The starting design, an 82-residue minibinder, had no reliably predicted position on its target, a putative bacterial pre-16S rRNA nuclease. All structures and binding outcomes described here were computed, not measured.

Target sequence: MPDPGNRRLLAFDFGTRRIGVASGQEMLGTGQPLAMLPARDGIPDWQQIEALLADWQPDIVLVGLPLNMDDTENEMCARARKFGKRLHGRYHVTVEMVDERLTSYEAKGEVMAGGGSRDFGRHGVDDRAAVLILETWCREQAG

Starting binder sequence: ESEQVRQIFEAFRSQVERLIKNTKISDERAERMLRVYISQVAEKLRRMGRPELAAEFRRLNEAQIPEVMEKRRRYKEEAERQ

Modelled complex:
């Protein structure tokens, strides 16, 4: 049984060619990249997803939601929501969507504090995107 | 700050205990998960401005991996007898 505030987390950075995965613990408020899964038109190898879920047994799964800056949804949002619904339907895991717009200010601040000067663009092949999703959710829970 | 470190170590011990009791995964997978848990704690300690503590935590807990895996093996054997 998880202690209050110490849920195990998996976060997914959904993309049509690749899906980034990070793991973390709610109490720590930090995550680490776990995998970068290939996808074909947003469809991953579900056996790889199943193995990650079985191995990590997350208490909650997080999926990034790439909202437009004006709060409207776009096609990628619809696809990310569908991916989240498939995780829930296939594996009976609790899924929450995480607003990716909130990641930029917090992530940039942490990079600067860590001595890094890297430009964390919105996406691409950066394996830290799923980590940012996870850490954003954790900050929102810490309220 | 020392209360926060204590809570982090308690949370780590709790996750390791859950890992020991997880008989649904292979020993190889369990060891990989344990290494990630260690890294997650070390990263948190570095971000708190404690890089020397983070390094010591990683070294000590990586050295303890064989003992954790042995505890897991014993737990699995005991559960099979149940």
């Amino acid at each position: 049984m998880p202690d209050p505030g110490n849920r195990r987390l998996l976060a997914f950075d959904f993309g049509t060619r690749r899906i980034g995965v990070a793991s973390g613990q709610e109490m720590l408020g930090t995550g680490q990249p776990l995998a970068m899964l290939p996808a074909r038109d947003g469809i991953p190898d579900w056996q790889q997803i199943e193995a990650l879920l079985a191995d990590w047994q997350p208490d909650i799964v997080l999926v990034g939601l790439p909202l437009n800056m004006d709060d409207t949804e776009n096609e990628m949002c619809a696809r990310a929501r569908k991916f989240g619904k498939r995780l829930h339907g296939r594996y009976h895991v609790t899924v929450e969507m995480v607003d990716e717009r909130l990641t930029s200010y917090e992530a940039k601040g942490e990079v600067m504090a860590g001595g890094g000067s890297r430009d964390f663009g919105r996406h691409g092949v950066d394996d830290r995107a799923a980590v940012l999703i996870l850490e954003t959710w954790c900050r929102e829970q810490a309220g | 700050e020392s209360e926060q470190v204590r809570q982090i170590f308690e949370a780590f011990r709790s996750q390791v205990e859950r890992l020991i009791k997880n008989t649904k995964i292979s020993d190889e997978r369990a060891e990989r998960m344990l290494r990630v848990y260690i890294s997650q704690v070390a990263e948190k300690l570095r971000r708190m401005g404690r890089p020397e503590l983070a390094a010591e935590f990683r070294r000590l807990n990586e050295a303890q991996i064989p003992e954790v895996m042995e505890k897991r093996r014993r737990y699995k054997e005991e559960a099979e007898r149940q």

The first design changed glutamine 40 to leucine in the binder's second helix. Predicted affinity for this variant went up. The binder now had a defined placement, with Leu40 against the target's Gly24, Thr30, Gly31 and Gln32 and a backbone hydrogen bond to Thr30. Glycines leave a strand's backbone exposed, and leucine probably covered this surface better than polar glutamine. The substitution was kept.

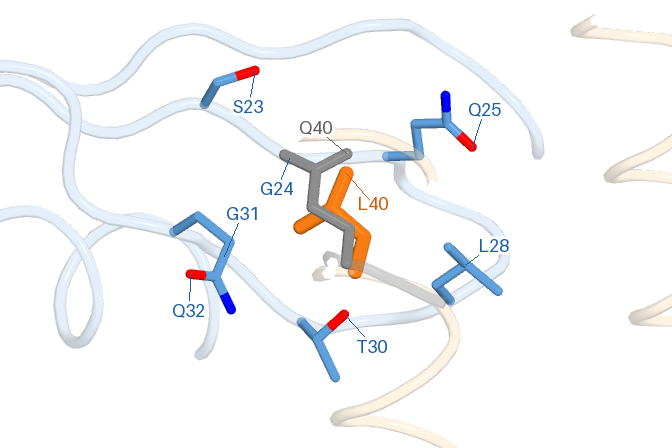
Glutamine 40 to leucine near target Gly24, Thr30, Gly31 and Gln32, with the old side chain gray, the new one orange and target residues blue. These views use one predicted model apiece and draw its polar contacts as dashes; the discussion ignores those that don't recur across predictions.

With glutamate 43 changed to asparagine, the predicted affinity fell relative to the Leu40 design. Glu43, in the second helix, had rested on the target's Thr30, whereas the variant could not be placed reliably. The shorter, uncharged side chain may have failed to maintain that contact.

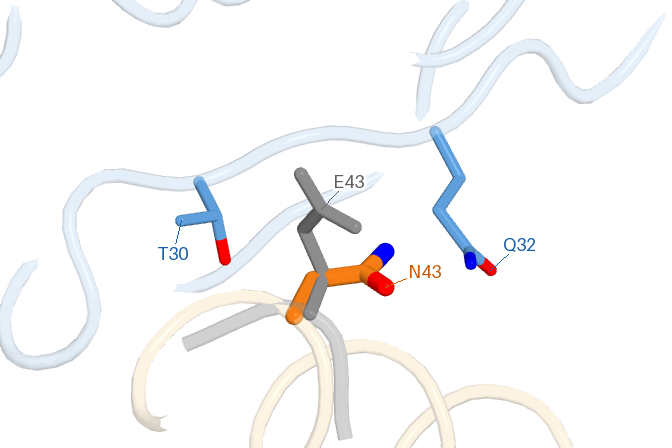
Glutamate 43 to asparagine, with target Thr30 and Gln32.

When leucine 40 was changed to phenylalanine, binding was predicted to stay about the same. However, the binder adopted a different pose, in which Phe40 made no consistent contact with the target. The similar outcome therefore did not show that a ring could fill leucine's site, and Leu40 was retained.

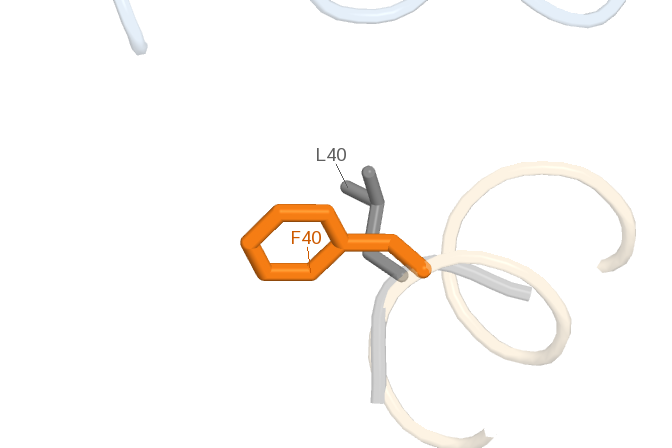
Leucine 40 to phenylalanine, with the old binder laid onto the new pose and no target residue close enough to be drawn.

The next design combined glutamine 15 to threonine, in the first helix, with arginine 29 to histidine and valine 36 to phenylalanine, in the second. Its predicted affinity went down. Gln15 had grazed the target's Gln25, Arg29 had formed a salt bridge with Asp55, and Val36 had lain against Gln32 and Trp56. The variant had no dependable pose. Lost charge or added bulk could have contributed, but the three effects could not be separated.

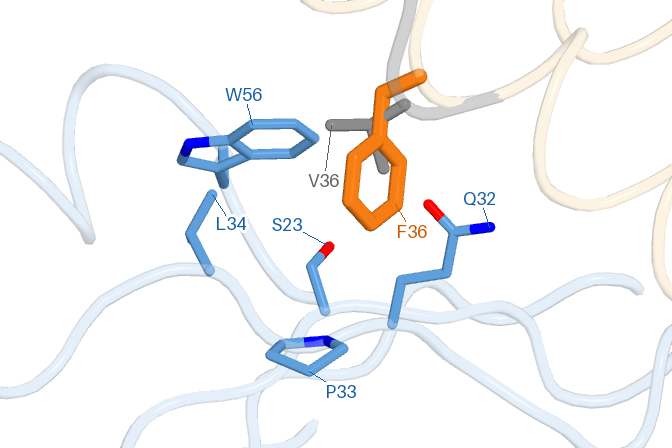
Valine 36 to phenylalanine, with target Gln32, Leu34 and Trp56.

With leucine 40 changed to glycine, the modelled affinity fell. Leucine's packing on the target's Gly24 and Thr30 to Gln32 gave way to an uncertain placement. Glycine offers no side chain to cover these strands and tends to destabilize helices, either of which could explain the loss.

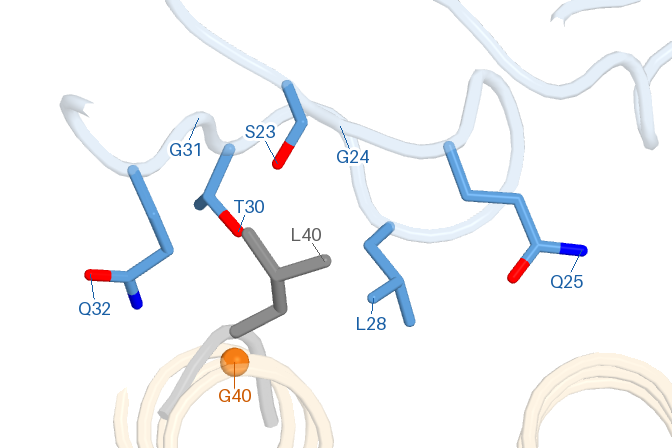
Leucine 40 to glycine, with target Gly24, Thr30, Gly31 and Gln32.

When serine 39 was changed to alanine, binding was predicted to weaken. Ser39 had touched the target's Gln32 from the second helix, and without its hydroxyl the binder had no settled position. A polar group may suit the neighboring amide, although no hydrogen bond had been identified between them.

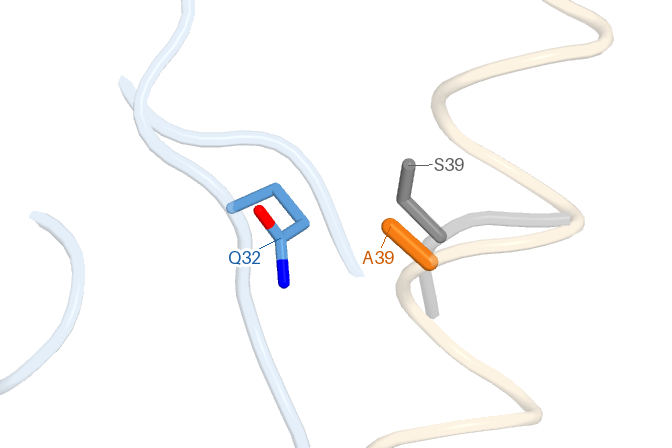
Serine 39 to alanine, with target Gln32.

Predicted affinity for the serine 39 to tyrosine variant also went down. The contact with the target's Gln32 was again replaced by an unresolved pose. Tyrosine carries its hydroxyl at the end of a large ring, so the two results suggested a preference for a side chain both small and polar.

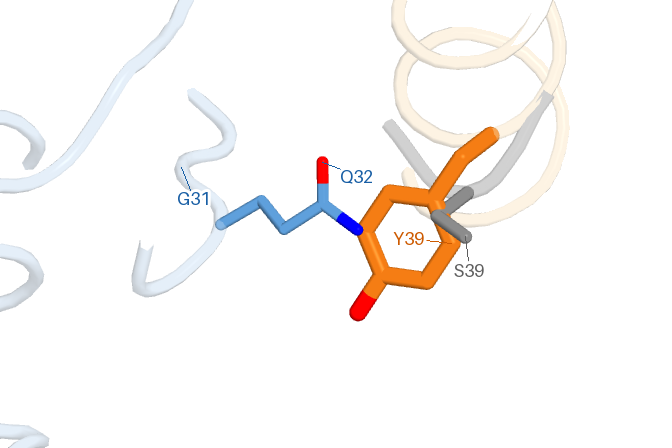
Serine 39 to tyrosine, with target Gly31 and Gln32.

With tyrosine 37 changed to phenylalanine in the second helix, the computed affinity stayed roughly where it was. Tyr37 had only brushed the target's Gln25, while Phe37 lay against Arg8 and Trp56. The binder's Ser14 and Gln15 gained hydrogen bonds to target Asn6, but Ser39 lost contact with Gln32 and Lys44 with Leu28. These gains and losses may have cancelled, and the Leu40 design remained the best design so far.

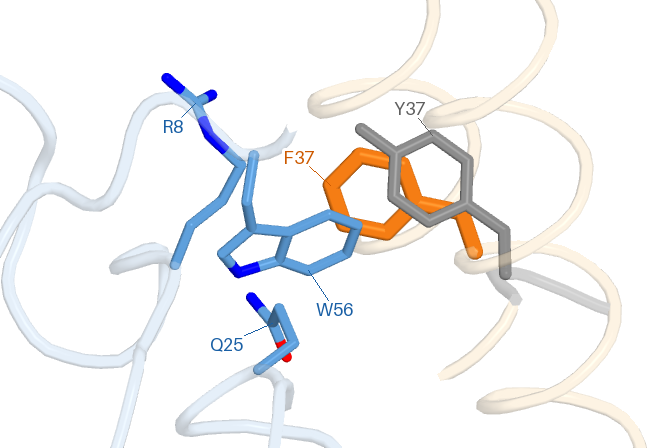
Tyrosine 37 to phenylalanine, with target Arg8, Gln25 and Trp56.

When alanine 11 was changed to valine in the first helix, binding was predicted to improve greatly. Ala11 had scarcely reached the target's Met27. Val11 packed against Gln25, Met27 and Leu28, and the binder's Ile8 also met Met27. Valine's two additional carbons probably filled space beside this hydrophobic loop and buried more of its surface. Val11 was carried forward with Leu40.

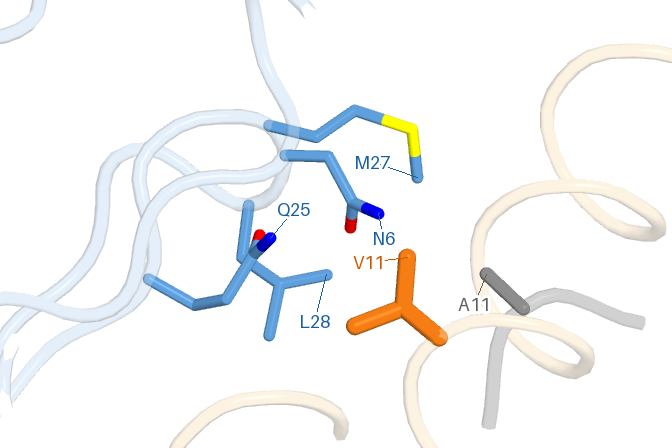
Alanine 11 to valine, with target Gln25, Met27 and Leu28.

Predicted affinity for the methionine 33 to asparagine variant dropped sharply. Met33, in the second helix, had packed on the target's Asp55 and Trp56. Asn33 still touched Trp56 and hydrogen-bonded to the Asp55 backbone. The binder's Leu40 also reached Trp56, but Val11 lost target Leu28. The new hydrogen bond apparently could not replace a long, flexible, nonpolar side chain beside the tryptophan.

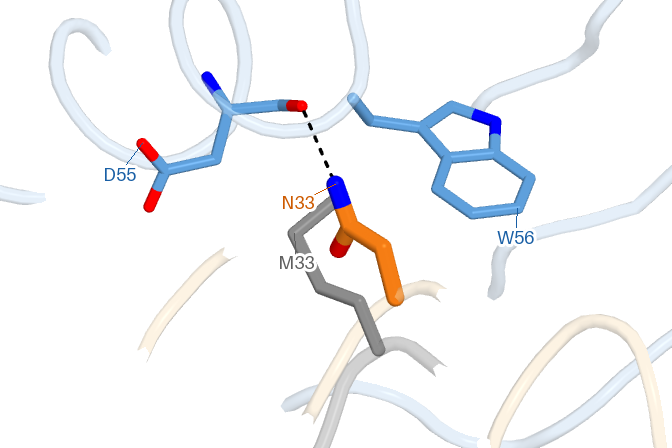
Methionine 33 to asparagine, with target Asp55 and Trp56.

With tyrosine 37 changed to aspartate, the modelled affinity fell steeply. In the best design so far, Tyr37 rested on the target's Trp56. Asp37 instead formed a salt bridge with Arg8, to which the binder's Gln15 also hydrogen-bonded, while binder Ile8 lost target Met27. Since phenylalanine had been tolerated, the ring probably mattered more than the hydroxyl, and an ion pair did not make up for it.

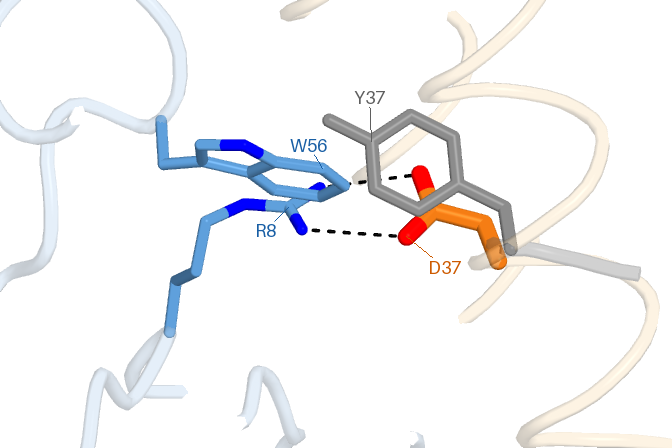
Tyrosine 37 to aspartate, with target Arg8 and Trp56.

When glutamine 7 to methionine, glutamine 15 to methionine and lysine 44 to arginine were introduced together, binding was predicted to stay about the same. In the first helix, Met7 lay on the target's Met27 as Gln7 had, and Met15 made fuller contact with Gln25. In the second, Arg44 took over lysine's contact with Leu28. Each long side chain had been exchanged for another, perhaps explaining the lack of change, and none was adopted.

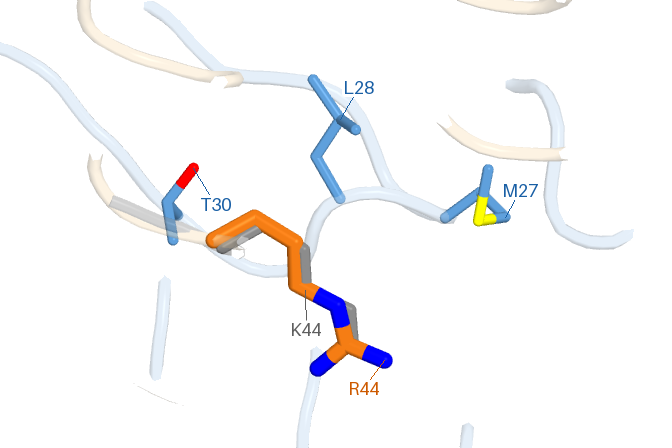
Lysine 44 to arginine, with target Met27, Leu28 and Thr30.

The following design combined serine 2 to aspartate, isoleucine 25 to valine and serine 26 to proline. Its predicted affinity went up. Val25, in the loop between the first two helices, touched the target's Asp55 as Ile25 had. Positions 2 and 26 had no lasting target contact before or after, so the contacts did not explain the gain. Aspartate can stabilize the start of a helix and proline can stiffen a loop, but neither effect was tested alone. All three substitutions were kept.

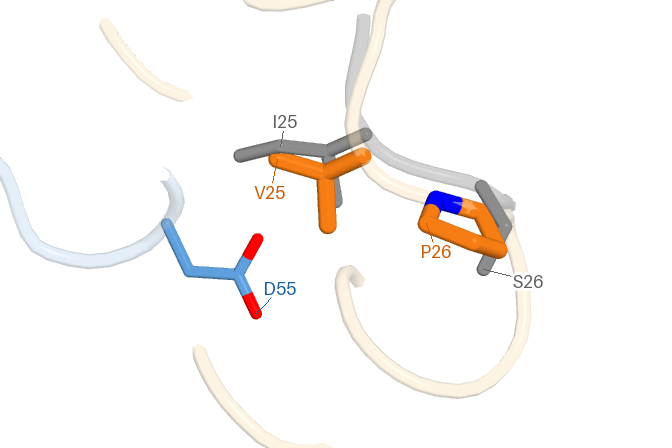
Isoleucine 25 to valine and serine 26 to proline, with target Asp55.

With valine 36 changed to serine, the computed affinity fell markedly. Val36 had spanned the target's Gln32 and Trp56, whereas Ser36 touched only Trp56. Added packing of the binder's Arg29 on Asp55 did not compensate. The smaller, polar side chain probably left this surface poorly filled. The earlier design containing Phe36, although confounded by its other substitutions, gave no support for a much larger residue either.

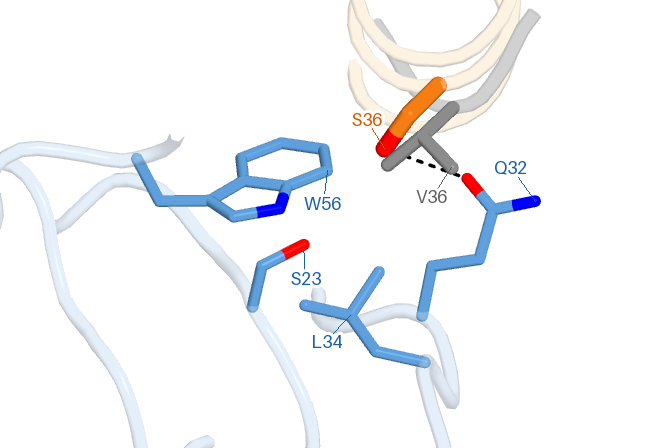
Valine 36 to serine, with target Gln32, Leu34 and Trp56.

When arginine 29 was changed to alanine, binding was predicted to weaken greatly. Ala29 still touched the target's Asp55 but could not form the salt bridge. The binder's Arg32 paired with Asp55 instead and its Gln15 met target Arg8, while its Ile8 lost Met27. This suggested that a long, positive side chain was needed specifically at position 29, consistent with the decline of the design containing His29.

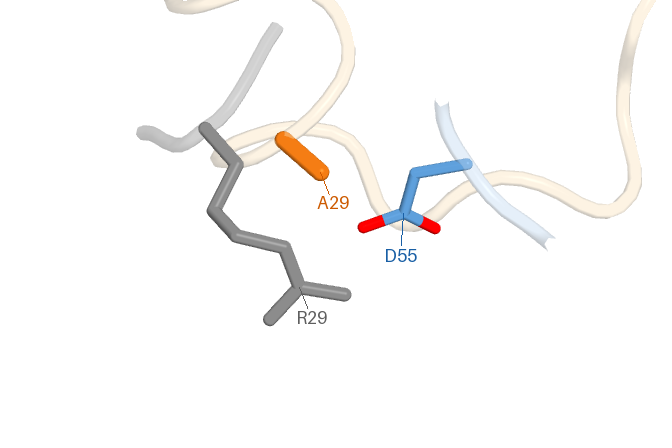
Arginine 29 to alanine, with target Asp55.

Predicted affinity for the lysine 44 to arginine variant, this time without accompanying substitutions, stayed about the same. Both side chains lay against the target's Leu28, presumably through their aliphatic portions. The binder's Arg47 came near the like-charged target Arg128 and its Ile8 lost Met27, without evident cost. Lys44 was retained.

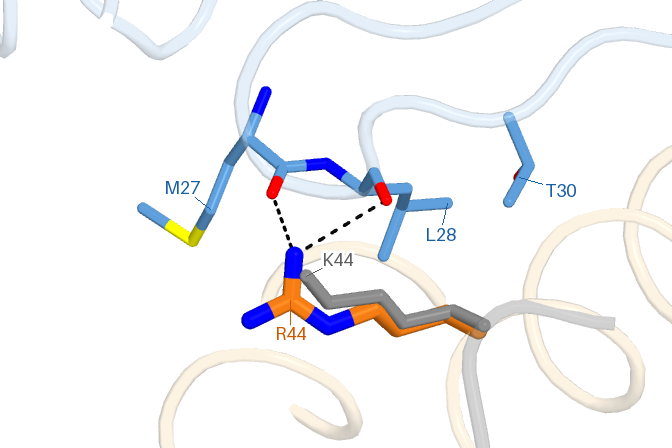
Lysine 44 to arginine, with target Met27, Leu28 and Thr30.

The best design overall carried Asp2, Val11, Val25, Pro26 and Leu40. It had a confidently modelled interface and was predicted to bind far better than the starting design.

Final binder sequence: EDEQVRQIFEVFRSQVERLIKNTKVPDERAERMLRVYISLVAEKLRRMGRPELAAEFRRLNEAQIPEVMEKRRRYKEEAERQ

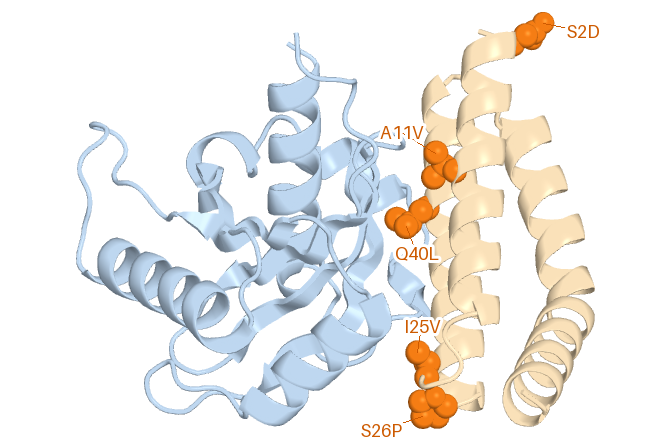
The final complex, with the target pale blue, the binder pale orange and side chains that differ from the start as orange spheres.

Overall, the predictions favored nonpolar coverage of three target surfaces. These were the Met27 and Leu28 loop, met by the binder's Val11 and Ile8; the glycine-containing strands, met by Leu40; and Trp56, met by Met33, Val36 and an aromatic ring at position 37. Around this core, they favored Arg29 opposite target Asp55, a small polar serine at position 39 beside Gln32, and glutamate at position 43 against Thr30, while position 44 accepted lysine or arginine. The binder's Arg47 also paired with target Glu135, although it was never varied, and Asp2, Val25 and Pro26 were supported only as a group. The predictions argued against stripping the side chain from position 29 or 40, adding a bulky ring at position 39, and placing short polar residues at positions 33, 36 or 37, even where these created a new hydrogen bond or salt bridge.